The target was the Wzt C-terminal domain-containing protein from Candidatus Curtissbacteria.

Target sequence: MFKKEKSLNSKMSDETLSVNLFVICDYALVSQEGKLSINGIFDNIYTEQTPSIHPQAFIVLSLKGKPLSEHDIKLEISSPNGKTIVINVPVRIGPNGAHNIVSRLSPLPLDEFGEYLVSVKEKQRNFGKLRFSVIKTKGQGEKTVN

Starting minibinder sequence: MSELDRFRLEISLFRDGEPLLKLTATFYSDDEEELIAFGERAARRILASLQKLGPDSDYSVSVTLRRVRR

All structures and binding outcomes described here were computed predictions, not measurements.

## Variant 1: F27K, L50D

The binder replacements F27K and L50D came out far behind the starting design in the prediction. Binder F27 had rested against target R92 and H99, and binder L50 against target I87, but the variant could not be placed reliably. A positive charge beside arginine and a negative one beside a hydrophobic side chain were both plausible costs.

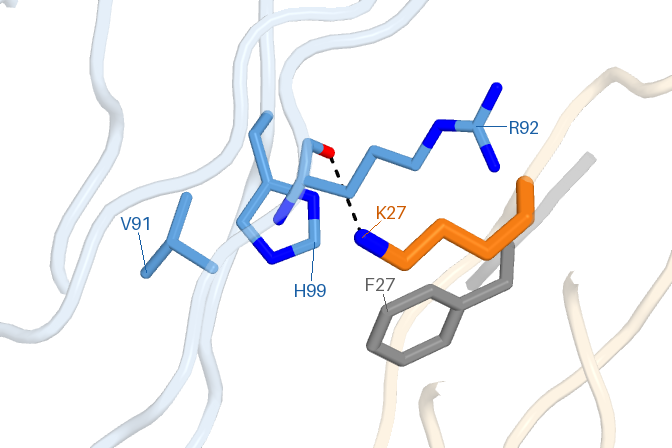
F27K near target V91, R92 and H99, with the old side chain gray, the new one orange and target residues blue. The close-ups each come from a single predicted structure, whose polar contacts are dashed; the discussion ignores those that don't recur across predictions.

## Variant 2: Y28Q, F38M

Y28Q with F38M ranked about level with the start, which was kept. Binder Q28 held target P95 but lost G94, while M38, on the binder's helix, held target P90 but lost R92. Retaining the proline contacts may have been enough without aromatic rings.

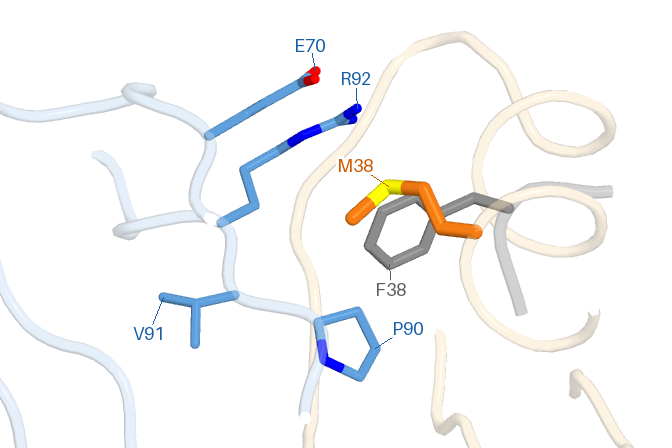
F38M beside target E70, P90, V91 and R92.

## Variant 3: R6F, K22H, F27I, E34Q

Together, R6F, K22H, F27I and E34Q ranked far worse than the start. No dependable complex emerged. Neutralizing binder E34 ruled out its salt bridge to target R92, but that effect could not be separated from the other replacements.

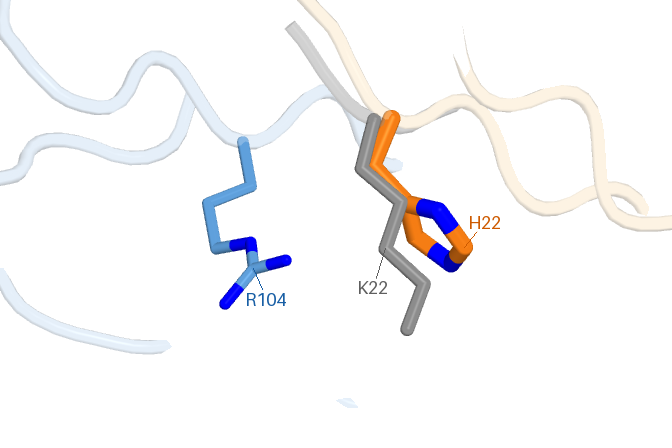
K22H beside target R104.

## Variant 4: P19T, L23N, Y28A, S49A

P19T, L23N, Y28A and S49A were expected to reduce affinity greatly. Binder S49 had contacted target I87 and hydrogen-bonded to target N88; alanine, lacking the hydroxyl, only grazed the latter. Binder A28 also lost target G94. These losses may have outweighed the new contacts of binder N23, which met target I101 and hydrogen-bonded to S103.

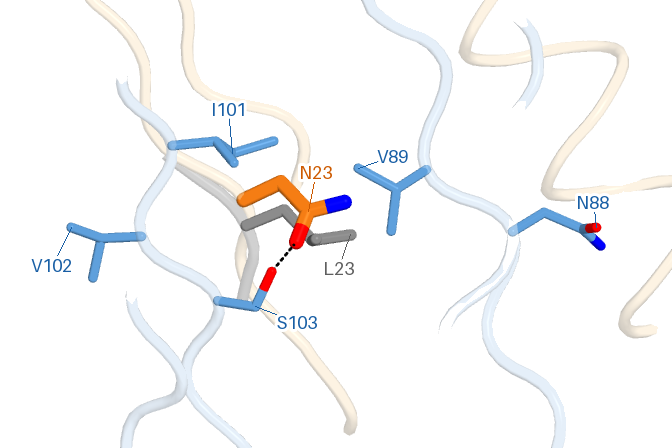
L23N among target N88, V89, I101, V102 and S103.

## Variant 5: Y28K, F38Y, A42E, I46F

The prediction put Y28K, F38Y, A42E and I46F far behind the start. The binder's position became uncertain. Its small A42 had sat against target P90, where a longer, charged glutamate might have fitted poorly.

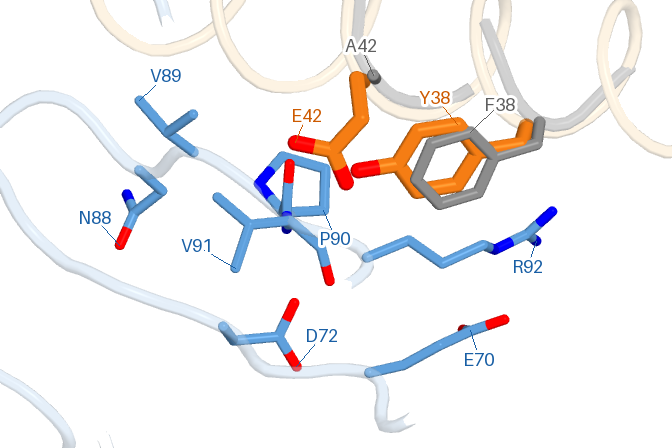
F38Y and A42E, overlaid on the earlier design's pose, near target E70, D72, P90 and R92.

## Variant 6: R8V, R45Q, S49L, V68S

A variant carrying R8V, R45Q, S49L and V68S ranked far worse. It gave no trustworthy binding arrangement. The replacements removed the groups that had hydrogen-bonded to target V30, S31 and N88 and formed a salt bridge with target D72, perhaps too much to lose at once.

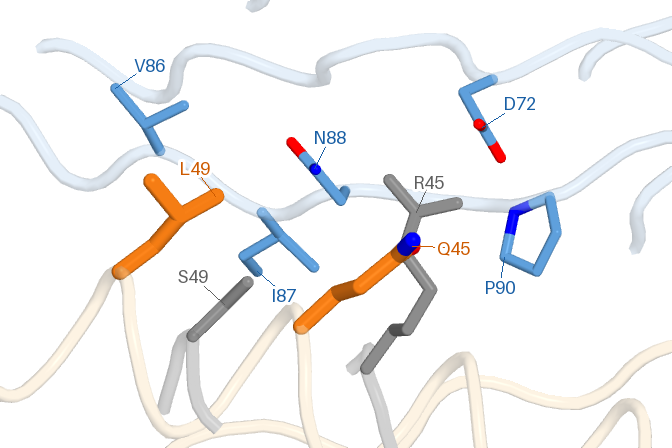
S49L and R45Q near target D72, V86, I87, N88 and P90.

## Variant 7: L4I, L23A, F38L, A42L

L4I, L23A, F38L and A42L came out far behind in the prediction. Binder F38 and A42 had shared target P90, but the new contacts could not be established. Since every replacement stayed nonpolar, altered size and shape were the likelier problem.

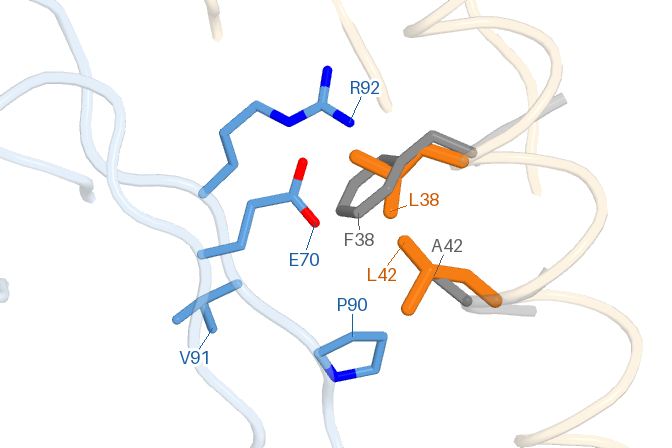
F38L and A42L, overlaid on the earlier design's pose, near target E70, P90, V91 and R92.

## Variant 8: R8I, F38E

R8I and F38E were expected to leave affinity about unchanged, so the start remained the best design so far. Binder position 8 lost its hydrogen bonds to the backbone of target V30 and S31. Binder E38 stayed against target P90 and added a salt bridge to target R92, possibly offsetting that loss.

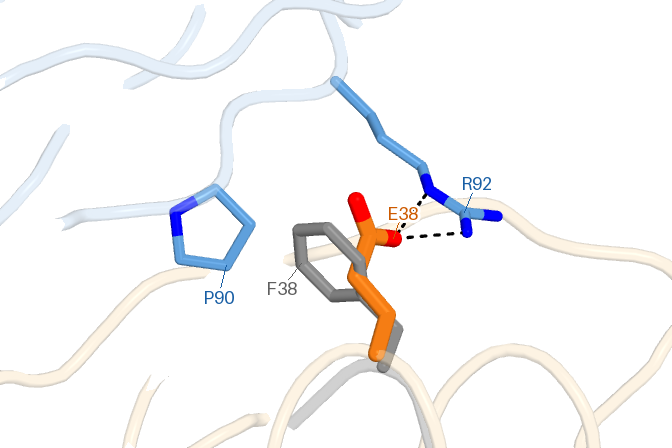
F38E beside target P90 and R92, with the old binder overlaid on the new pose.

## Variant 9: P19E, F27E

P19E with F27E came out ahead in the prediction and became the best design so far. Binder P19 had only skimmed target S106 and P107, whereas E19 formed a salt bridge with target R104. Next door, binder L20 gained a backbone hydrogen bond with target S106, extending the pairing between binder and target strands. Both the charge and the removal of proline, which suits strands poorly, may have helped. Binder E27 touched target R92 and H99 more lightly than phenylalanine had, though neither replacement was tested alone.

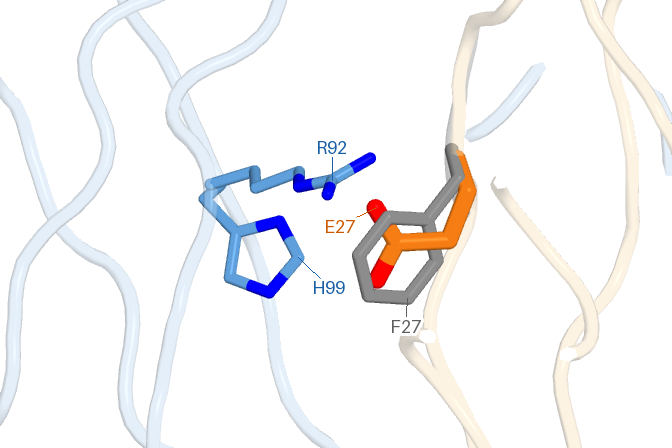
F27E beside target R92 and H99.

## Variant 10: K22Q, A25I, R41K, S49N

Adding K22Q, A25I, R41K and S49N to variant 9 made it rank far worse. Binder Q22 added a hydrogen bond to target R104, and binder I25 reached target I101. However, position 49 lost its hydrogen bond to target V86 and its close fit against I87, and binder L20 no longer paired with target S106. Those losses may have mattered more.

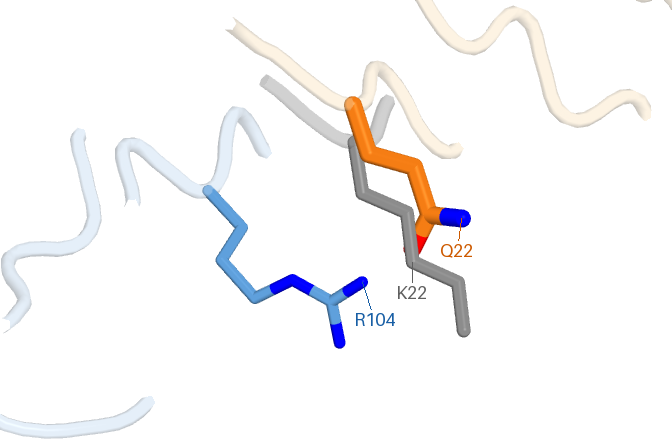
K22Q beside target R104.

## Variant 11: E19F, E27D, L35I, F38G

E19F, E27D, L35I and F38G were expected to reduce affinity sharply. The modelled complex was too uncertain to read. Likely costs included the salt bridge from binder E19 to target R104 and the ring of binder F38, which had covered target P90, V91 and R92.

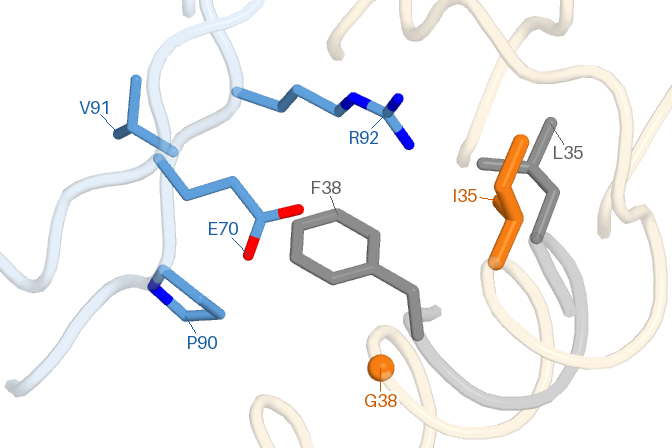
F38G and L35I near target E70, P90, V91 and R92.

## Variant 12: L20I, T24S, L50F, V68I

L20I, T24S, L50F and V68I ranked better than variant 9, and all were carried forward. Binder L50 had made no consistent contact in that design, but the larger F50 reached the hydrophobic target I87. Binder I20 and S24 preserved backbone bonds to target S106 and V102, and binder I68 still met target Q32. The phenylalanine was thus a plausible, though unisolated, source of the gain.

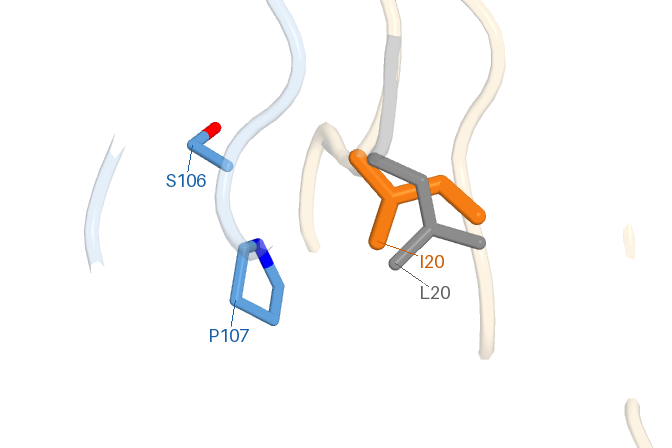
L20I beside target S106 and P107.

## Variant 13: L4G, E27Q, Y28R, I46L

With L4G, E27Q, Y28R and I46L, the design came out behind variant 12 in the prediction. Binder Q27 gained hydrogen bonds to target R92 and H99, but R28 lost the tyrosine's fit against target G94 and P95, and binder S49 lost its bond to target V86. The added hydrogen bonds apparently did not compensate.

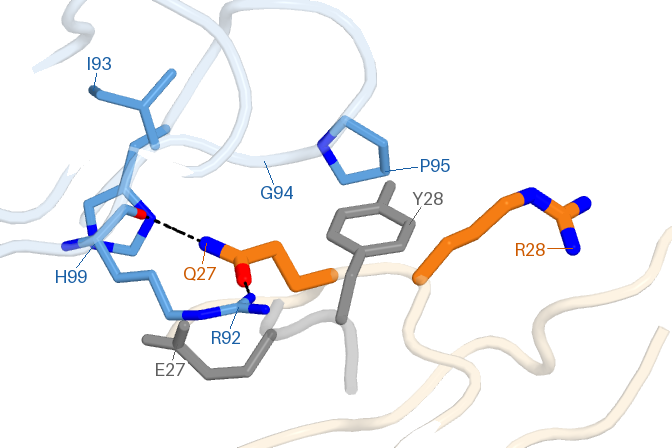
E27Q and Y28R near target R92, G94, P95 and H99.

## Variant 14: R8S, L21F, K22L, A25S

R8S, L21F, K22L and A25S roughly tied with the best design so far in the prediction and were not kept. Binder F21 settled against target I87, S103 and L105, where leucine had made only light contact with the target. That gain may have been cancelled by lost bonds from binder position 8 to target V30 and S31, and from binder E34 to target R92.

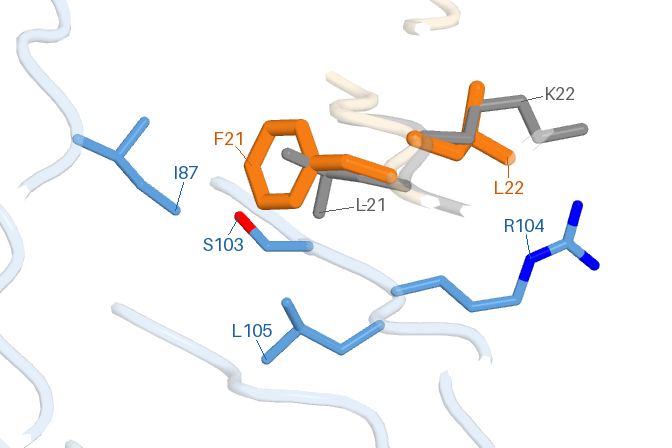
L21F and K22L near target I87, S103, R104 and L105.

## Variant 15: K22L, R45A

K22L with R45A ranked about the same, leaving variant 12 in place. Binder L22 kept the backbone bond to target R104 and lay against that residue. Binder A45 lost the salt bridge to target D72 but still touched target N88 and P90, suggesting that the bridge was dispensable here.

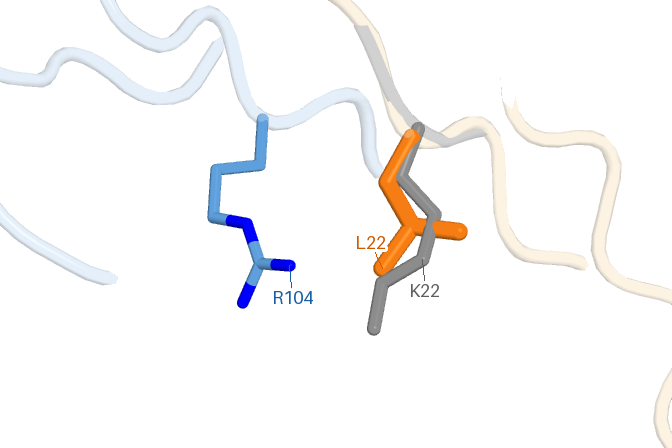
K22L beside target R104.

## Variant 16: L21N, L23A, L35N, A42T

The combination of L21N, L23A, L35N and A42T was expected to reduce affinity greatly. The new asparagines hydrogen-bonded to target S103, R104 and R92, while binder position 23 lost target I101. Removing these leucines may have cost hydrophobic packing, at the interface or within the binder, that polar contacts could not replace.

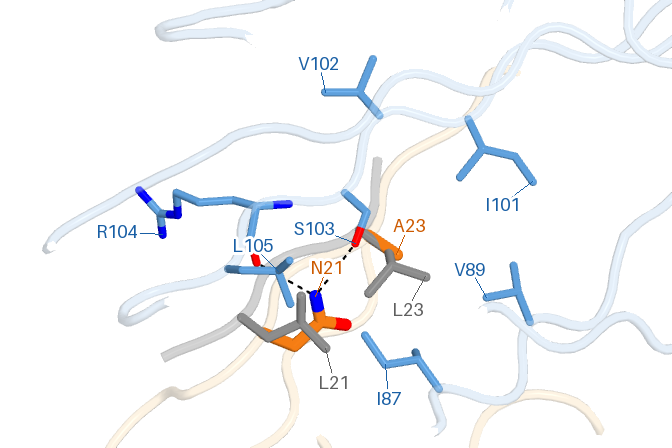
L21N and L23A near target I87, V89 and I101 through L105.

## Variant 17: R6N, R8T, T26P, I46K

R6N, R8T, T26P and I46K ranked worse than variant 12. The shorter binder N6 and T8 lost the arginines' hydrogen bonds to the backbone of target V30, S31 and Q32, and binder S49 lost target V86 and I87. Binder P26 met target V30 and binder K46 bonded to the backbone of target N88, seemingly too little in return.

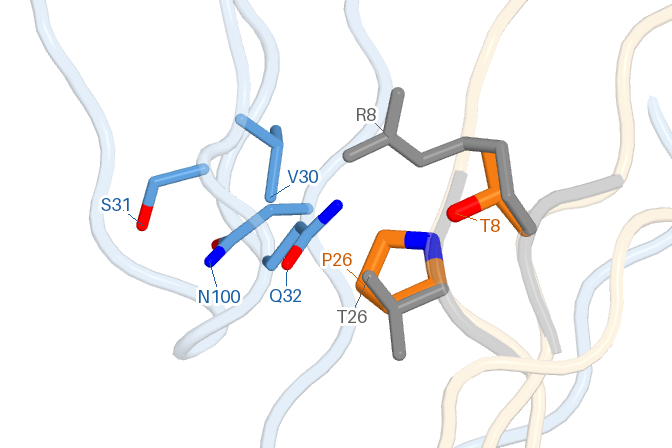
T26P and R8T near target V30, S31, Q32 and N100.

## What the predictions favored

The best design overall was variant 12, which carried P19E, L20I, T24S, F27E, L50F and V68I and was expected to enhance affinity over the start.

Final sequence: MSELDRFRLEISLFRDGEEILKLSATEYSDDEEELIAFGERAARRILASFQKLGPDSDYSVSVTLRRIRR

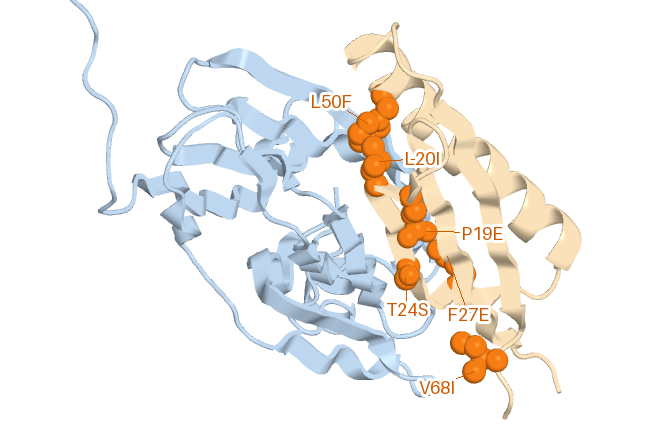
The final complex, with the target pale blue, the binder pale orange and side chains that differ from the start as orange spheres.

The predictions favored a binder strand whose positions 20, 22 and 24 paired through the backbone with target S106, R104 and V102, allowing some freedom in their side chains. Glutamate at binder 19, facing target R104, was favored together with glutamate at 27. On the binder's helix, the preferred arrangement put F38 and a small A42 against target P90, S49 within hydrogen-bonding reach of target V86, and hydrophobic F50 and L53 against target I87 and I85. Binder R8, Y28 and R45 added contacts but could be replaced in some combinations, and position 38 also accepted methionine or glutamate.

The predictions argued against enlarging binder A42, making L23 small or polar, replacing S49 or I46, or combining a positive charge at 27 with a negative one at 50. Because replacements always came in groups, these remained patterns rather than isolated effects. Overall, the favored designs preserved strand pairing and hydrophobic fit, and did not trade them for extra side-chain hydrogen bonds.